Redesigning an antibody against a bacterial VOC domain protein

The target was a bacterial protein containing a vicinal oxygen chelate (VOC) domain. Its site comprised two helical stretches and the loop following the second.

Target sequence: MKLNHINLGVSDVAQAVDIFGHFFGLRPARGMPVNEKMAFLHDDIGALLSVFWVSDVVYPRVFHIGFLQDTPEQVQAVHAELIGAGFQIPPPRENHGRLTFYFDAPFGVVIEVEAFLGEVKE

Starting antibody Fv: VH: QVQLQQPGADLVRPGVSVKLSCKASGYTFKFYQMNWVKQRPGQGLEWIGMIVSTFNILRLSQKFKDKATLTVDKSSSTAYMQLSSPTSEDSAVYYCARIEFGPSKEAYWGQGTLVTVSA VL: DIVLTQSPASLTVSLGQRATISCRASKSRPKYELLLLEWYQQKPGQPPKLLIYRVSKLQSGIPARFSGSGSRTDFTLTINPVEADDVATYYCQQLSSQSYTFGGGTKLEIK

This is the structural model for those sequences.
């Protein structure tokens, strides 16, 4: 079995599409709706992320989605690009052998960006 | 080709607000910071603030929070900076610049607008 | 805000010699934040021109005689060898999530 599909409620679908597209490389899925109420996005390997509008975005404190990077330098680069768009995000820090930061996206989802420190693993 | 177009000069009377423009072309305007930088004659560079229209983000340096107002017109890809209540201390060249963070760097500056506040 | 202090304020060198310009930050950055320290060249009547980004990365189209180094709070721009075209004012700039600041500038002149 493959875990390759996530549905999220967001407070602003257009903004979510812009952020996921510009900073995280997600593309609209061919033949799927993109409008004010919903959008469907693919990552580089075809995993499906769907977003739909909700009036009140509420997630448990521990909830997040993540993008695993190949290197710590790539984590630092994504952080700098988000800061360069004007978001206020704490610096990456070490956590359990990984370099990690969390982005509280304005559409209501927490996004983790991380990489292993030291030896690269596949 | 990325270009930031600014008027060359503006003569301003004291106390009469002035609005400076910066027209951007050659890139996707909405995702990048537009920055404003002041340089008085014979002096160094001072960062005024930045604006990113897509995310409604505005930052002003503390020194300029009561002096400068930054806006954008997304449809024309034009950024604006308004100087309120100009004095002789506001006589300077004002640059707009696309200043980027990230692993790759592109830096684009307008030619600057010389603002002269007449006595 | 991070204050950048450049030294010297002006520098006179002979053609073909080495010029060294210092930039000192009032605070270091958090350990894993990218060091976004940049060097600009500015000639009279022109906008600043980017030379070096991320402390030591040479911008496309800039001659290899320009180099940057440093870490934490101490940074250096080196021009070696100095050529006549290098007469200008040089600025360091830091970029952070809170604010952007410039150094006070260093005027380079040729004997």
């Amino acid at each position: 079995m493959k875990l390759n599909h996530i549905n999220l409620g967001v407070s602003d679908v257009a903004q979510a599409v812009d952020i996921f597209g510009h900073f995280f490389g997600l593309r609209p899925a061919r033949g799927m709706p993109v409008n004010e109420k919903m959008a469907f996005l693919h990552d580089d390997i075809g995993a499906l992320l769907s977003v739909f509008w909700v009036s009140d975005v509420v997630y448990p404190r521990v909830f997040h989605i993540g993008f695993l990077q190949d290197t710590p330098e790539q984590v630092q680069a994504v952080h700098a690009e988000l800061i360069g768009a004007g978001f206020q995000i704490p610096p990456p820090r070490e956590n359990h052998g990984r370099l990690t930061f969390y982005f509280d996206a304005p559409f209501g989802v927490v996004i983790e960006v991380e990489a292993f420190l030291g030896e690269v693993k596949e | 080709q990325v270009q930031l177009q600014q008027p060359g000069a503006d003569l301003v009377r004291p106390g009469v607000s002035v609005k400076l423009s910066c027209k951007a072309s050659g890139y996707t305007f909405k995702f990048y910071q537009m920055n404003w930088v002041k340089q008085r004659p014979g002096q160094g560079l001072e960062w005024i603030g930045m604006i990113v229209s897509t995310f409604n983000i505005l930052r002003l340096s503390q020194k300029f929070k009561d002096k400068a107002t930054l806006t954008v017109d997304k449809s024309s890809s034009t950024a604006y900076m308004q100087l309120s209540s100009p004095t002789s201390e506001d006589s300077a060249v004002y640059y707009c610049a696309r200043i980027e963070f990230g692993p790759s760097k592109e830096a684009y500056w307008g030619q600057g607008t010389l603002v002269t506040v007449s006595a | 805000d991070i204050v950048l202090t450049q030294s010297p304020a002006s520098l006179t060198v002979s053609l073909g010699q080495r010029a060294t310009i210092s930039c000192r930050a009032s605070k270091s950055r958090p350990k894993y934040e990218l060091l976004l320290l940049e060097w600009y060249q500015q000639k009279p009547g022109q906008p600043p021109k980017l030379l070096i980004y991320r402390v030591s990365k040479l911008q496309s189209g800039i001659p290899a005689r320009f180099s940057g180094s440093g870490s934490r709070t101490d940074f250096t721009l080196t021009i070696n060898p100095v050529e006549a075209d290098d007469v200008a004012t040089y600025y360091c700039q830091q970029l952070s999530s809170q604010s952007y600041t410039f150094g006070g500038g260093t005027k380079l002149e040729i004997k």

All structures and effects on binding below are computed predictions, not measurements. Numbering runs sequentially along each chain rather than by an antibody convention. Antibody residues are labelled heavy or light, and unlabelled residues are the target's.

At the start, the heavy chain reached D18 and H22 with CDR-H1, covered I19, F23 and A85 through Q88 with CDR-H2, and lay on A80, I83 and G84 with CDR-H3. The light chain's CDR-L1 met Q76 and the stretch from P91 to E94. Each design was compared with its parent, the best design up to that point.

1. The heavy K30R, heavy F31H and light Y32R mutant looked like a large step backward in predicted binding. Heavy K30 had formed a salt bridge with D18, and heavy F31 had rested on D18 and H22. Light Y32 had hydrogen-bonded to Q76 and E94 while lying against P92, R93 and L99. The variant could not be placed reliably. Replacing two aromatic rings with more polar groups may have cost packing, but no one change could be blamed.

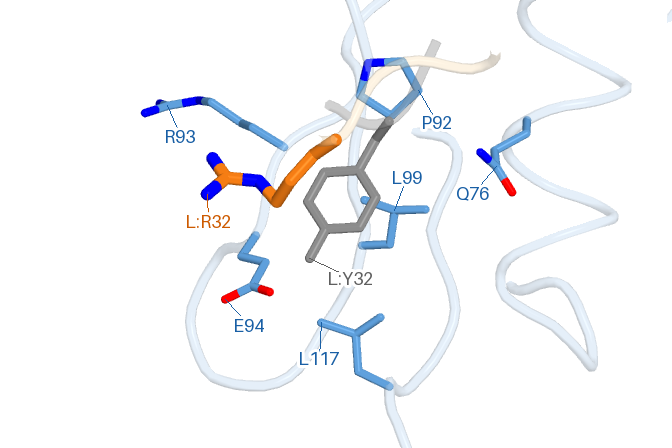
Light Y32R overlaid on the parent's pose near Q76, P92 and E94, with the old side chain gray, the new one orange and target residues blue. Each close-up shows one of several predicted models, with close polar atoms joined by dashes; the text counts only contacts that most of the models share.

2. Heavy R59E with light L36I gave a large loss of predicted affinity. Heavy R59, in CDR-H2, had hydrogen-bonded to the G86 backbone and leaned on Q88, whereas light L36 had no lasting contact. No dependable binding arrangement emerged. Glutamate cannot donate a hydrogen bond to a backbone carbonyl as arginine can, making it the likelier cause.

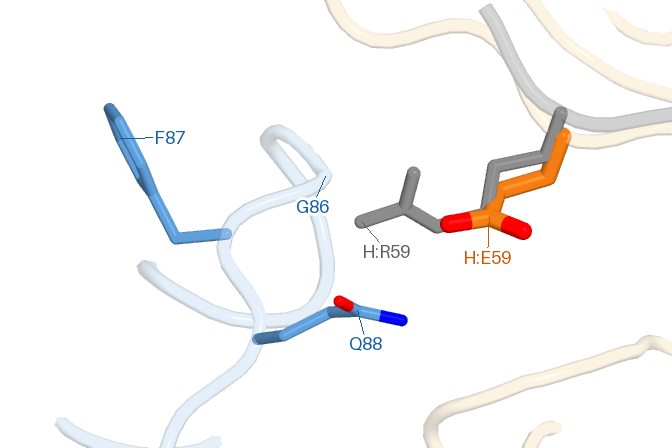
Heavy R59E overlaid on the parent's pose beside G86, F87 and Q88.

3. The modelled effect of heavy F55R and heavy G102V on binding was strongly detrimental. Heavy F55 had sat on the hydrophobic patch of I19, F23, A85 and F87, while heavy G102 only grazed A80 and E81. The variant's position was unresolved. A charge would suit that patch poorly, although valine might also have strained CDR-H3.

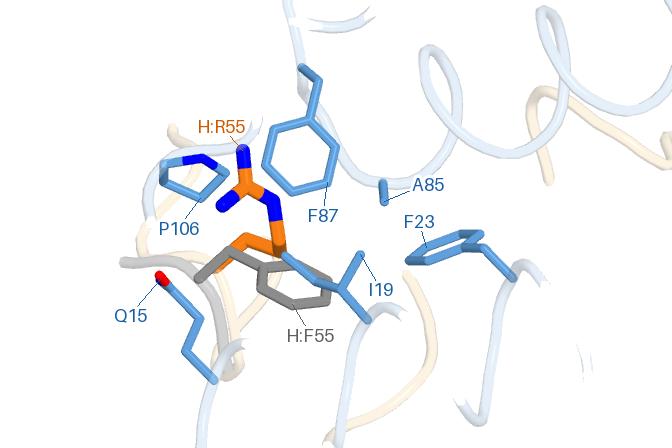
Heavy F55R overlaid on the parent's pose among I19, F23, A85 and F87.

4. Heavy T54R with light L34I was a predicted gain for binding. Heavy T54 had scarcely reached D18. The longer, positively charged arginine formed a salt bridge with it, hydrogen-bonded to the A14 backbone and lay along Q15. Light residue 34 touched Q76 both before and after, so the arginine probably supplied the gain. This design became the parent.

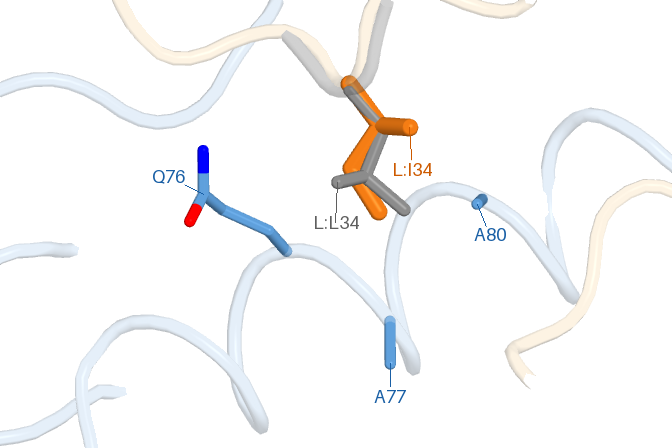
Light L34I beside Q76, A77 and A80.

5. Heavy Q33N with heavy E106F was expected to weaken binding greatly. Heavy Q33, in CDR-H1, had rested on G84 and hydrogen-bonded to its backbone; heavy E106 had no regular target contact. The prediction did not settle on a pose. Asparagine, one carbon shorter, may have fallen short of G84, or the phenylalanine may have disturbed CDR-H3.

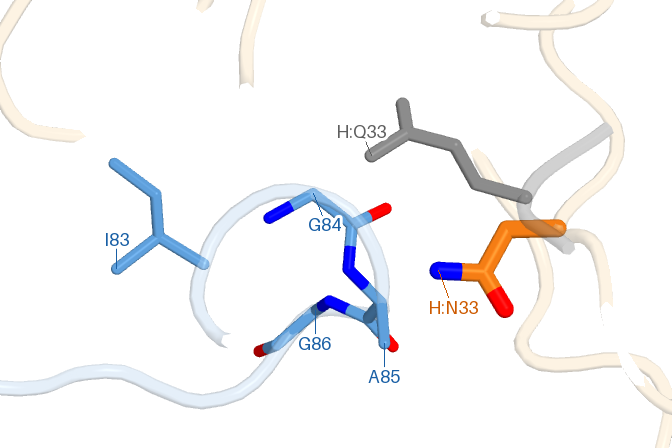
Heavy Q33N overlaid on the parent's pose near I83, G84 and A85.

6. Heavy F55P, heavy I57K and heavy F101L amounted to a major predicted setback. Heavy F55 had covered I19, F23 and F87, heavy I57 had met G86 and F87, and heavy F101 had lain on A80, I83 and G84. No trustworthy complex was obtained. Losing two rings and placing a charge beside F87 plausibly stripped away much of the nonpolar interface.

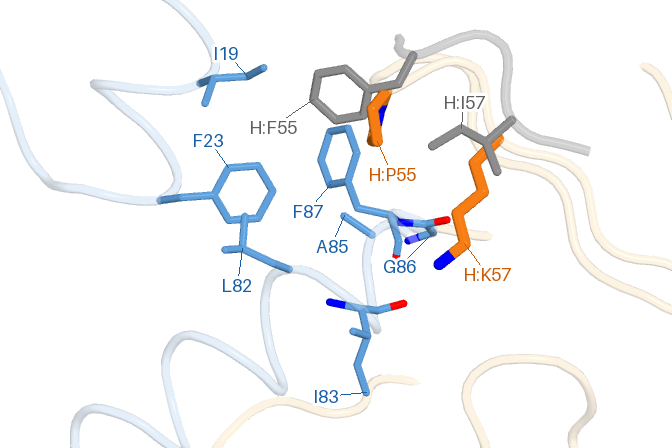
Heavy F55P and I57K overlaid on the parent's pose near I19, F23, G86 and F87.

7. The heavy R54S and light P30I mutant looked like a step backward in the model. Serine kept none of the arginine's contacts with A14, Q15 and D18, and isoleucine lost the proline's contact with P91. Nearby, light Y32 gave up its hydrogen bonds to Q76 and E94, though heavy Q33 gained one to the I83 backbone. The result fitted a need for length and positive charge at heavy 54, without isolating it.

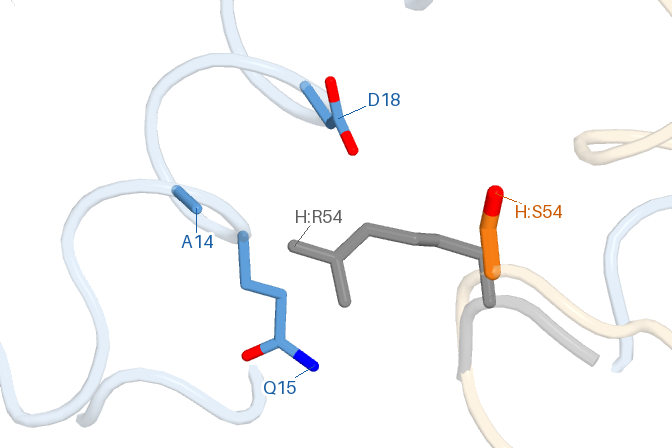
Heavy R54S beside A14, Q15 and D18.

8. Heavy F31D with heavy P103K left predicted affinity roughly level. Aspartate lost the ring's contacts with D18 and H22, and lysine merely brushed E81 where proline had rested on A77. The salt bridge from heavy K30 to D18 and the contact of heavy R54 with Q15 also disappeared. The contacts did not explain why these losses cost so little. The parent was retained.

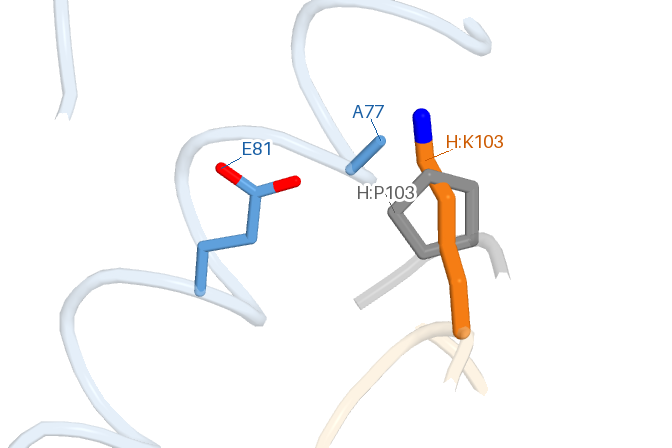
Heavy P103K near A77 and E81.

9. The computed effect of heavy V52N and light Y32W on binding was favorable. Valine had simply touched A85, whereas asparagine hydrogen-bonded to its backbone. Tryptophan preserved the tyrosine's contacts with Q76, P92, E94 and L99, and its larger ring reached L117. Elsewhere, heavy R54 met H22, light I34 met A80 and light L36 met I83, while heavy K30 and F31 lost their contacts. Either change could have helped, and both were carried forward.

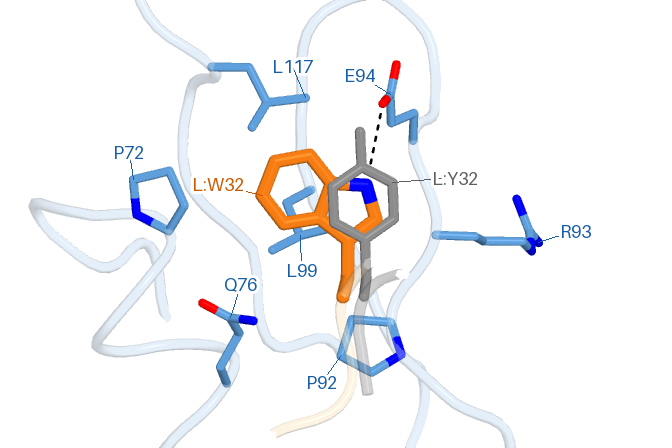
Light Y32W among Q76, P92, E94, L99 and L117.

10. Light E33S with light S97F was a heavy loss for predicted binding. Light E33 had touched H79 and P91, and light S97 had touched P91. The antibody adopted a different pose, with the new serine out of contact and the phenylalanine against D18, G21 and H22. The bulky ring may not have fitted its original place in CDR-L3, and its new contacts evidently did not compensate.

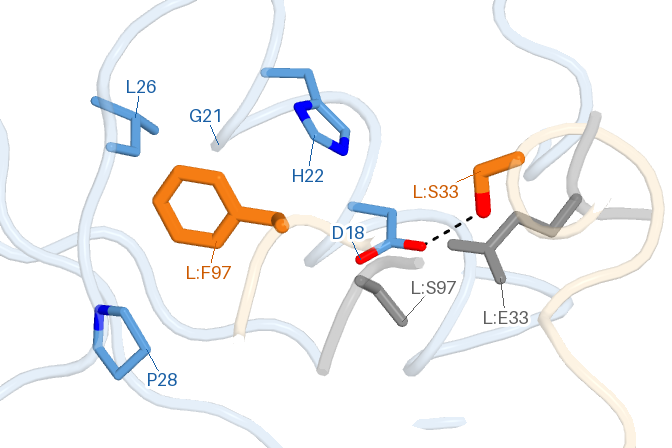
Light S97F and E33S near D18, G21 and H22, with the parent overlaid on the new pose.

11. Light L95I with light S96N was expected to leave binding much as it was. In CDR-L3, the leucine had rested on I83 and the serine had skimmed it; neither replacement held a contact. Light L36 also left I83, and heavy P103 left E81. These contacts therefore seemed peripheral, and the changes were not kept.

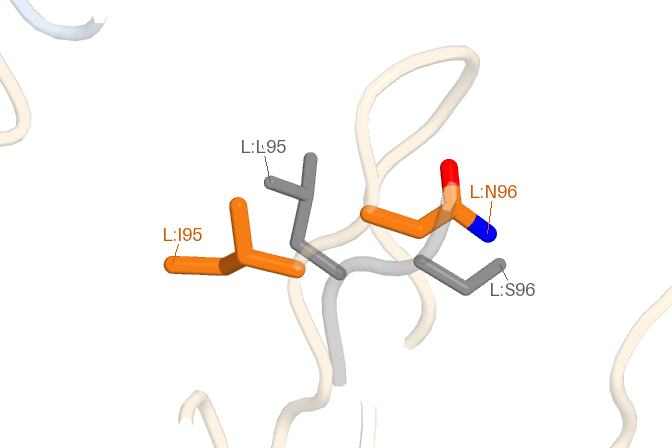
Light L95I and S96N, with the parent overlaid on the new pose and no target residue near enough to draw.

12. Heavy F55W with light S96Q proved an essentially neutral change in the prediction. Tryptophan kept the phenylalanine's contacts with I19, H22, F23, A85 and F87 and added a hydrogen bond to D18. Glutamine lost the serine's faint contact with I83, while light Q98 reached Q88. The hydrophobic patch apparently accepted a larger ring, but the extra contacts brought no clear benefit, and the parent stood.

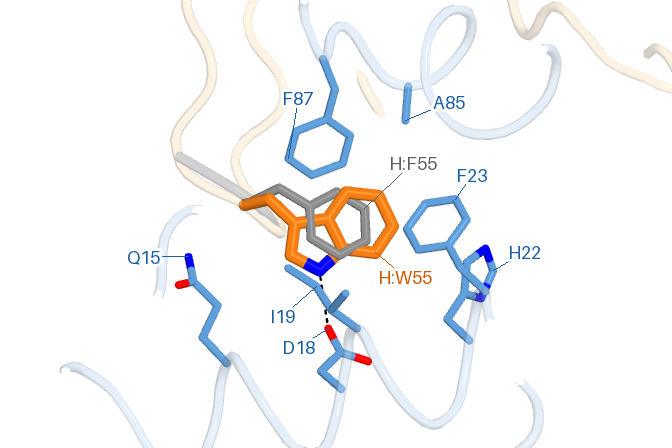
Heavy F55W against D18, I19, H22, F23 and F87.

13. The heavy N56S, light I34L and light L36Y mutant looked like an improvement in predicted binding. Heavy residue 56 lost a marginal contact with Q15, and the restored light L34 left Q76 and A80. Tyrosine only grazed Q76 and H79 where light L36 had lain on A80 and I83. However, the pose shifted, restoring the heavy K30 salt bridge to D18 and the packing of heavy F31 on D18 and H22. Contacts of heavy R54 with H22, heavy P103 with E81 and light P30 with P91 were lost. The gain may have come from this reseating, since the changed residues themselves touched less. This design became the parent.

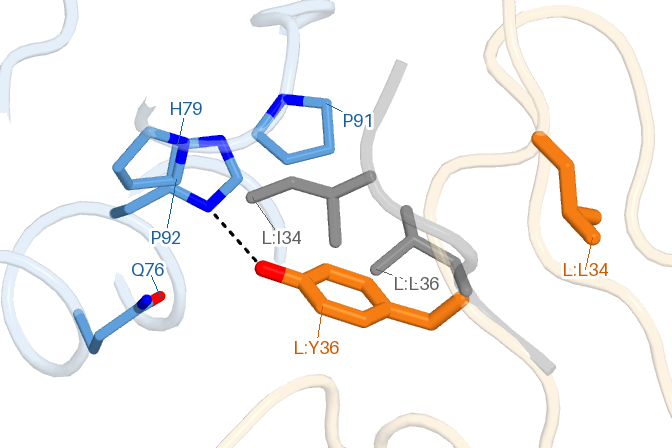
Light L36Y and I34L near Q76, H79 and P91, with the parent overlaid on the new pose.

14. Heavy F31Y with heavy F101Y gave a steep fall in predicted affinity. Heavy residue 31 lost D18, H22 and F23, while heavy residue 101 kept G84 but lost I83. The pose moved, breaking the heavy K30 salt bridge and the hydrogen bonds from heavy Q33 to I83 and G84, despite new contacts with G86 and H22. The added hydroxyls may have been hard to accommodate. Since aspartate had been tolerated at heavy 31 in an earlier parent, heavy F101Y was a plausible but unproven cause.

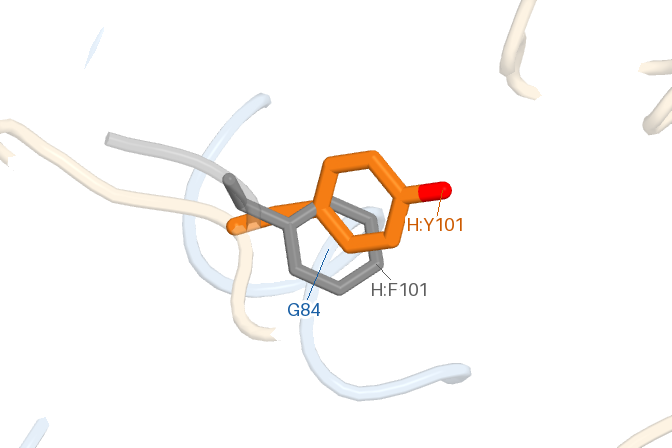
Heavy F101Y beside G84, with the parent overlaid on the new pose.

Design 13 was the best overall, with a confidently modelled interface and far better predicted binding than the start. It carried heavy V52N, T54R and N56S, and light Y32W and L36Y.

Final antibody Fv: VH: QVQLQQPGADLVRPGVSVKLSCKASGYTFKFYQMNWVKQRPGQGLEWIGMINSRFSILRLSQKFKDKATLTVDKSSSTAYMQLSSPTSEDSAVYYCARIEFGPSKEAYWGQGTLVTVSA VL: DIVLTQSPASLTVSLGQRATISCRASKSRPKWELLYLEWYQQKPGQPPKLLIYRVSKLQSGIPARFSGSGSRTDFTLTINPVEADDVATYYCQQLSSQSYTFGGGTKLEIK

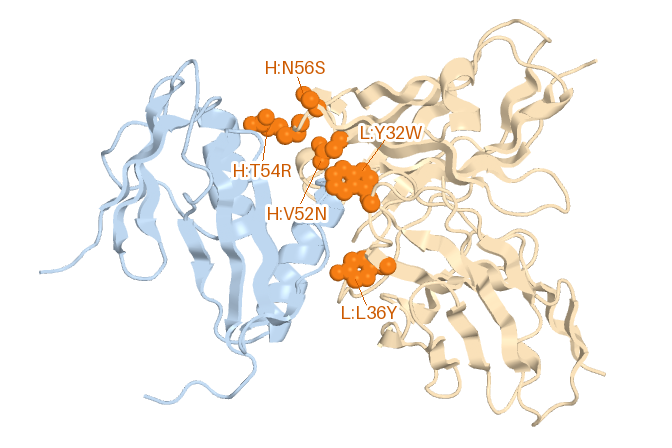
The final complex, with the target pale blue, the antibody pale orange and side chains differing from the start as orange spheres.

For this target, the predictions favored an interface carried by the heavy chain. Nonpolar surfaces were matched by an aromatic ring at heavy 55 over I19, F23 and F87, isoleucine at heavy 57 beside F87, and phenylalanine at heavy 101 on I83 and G84. The acidic D18 was served by arginine at heavy 54, with heavy K30 and F31 as apparently less essential partners. The exposed backbone from I83 to G86 suited hydrogen-bonding residues: heavy Q33, N52 and R59.

On the light chain, tryptophan at 32 accompanied a predicted gain, but the only contact noted in the final interface was a backbone hydrogen bond from light S97 to Q88. The predictions argued against charge or proline on the hydrophobic patch, a shorter residue at heavy 33, an acid at heavy 59, substitution of heavy F101 and bulk at light 97. Because every design combined changes, each of these preferences remained an inference.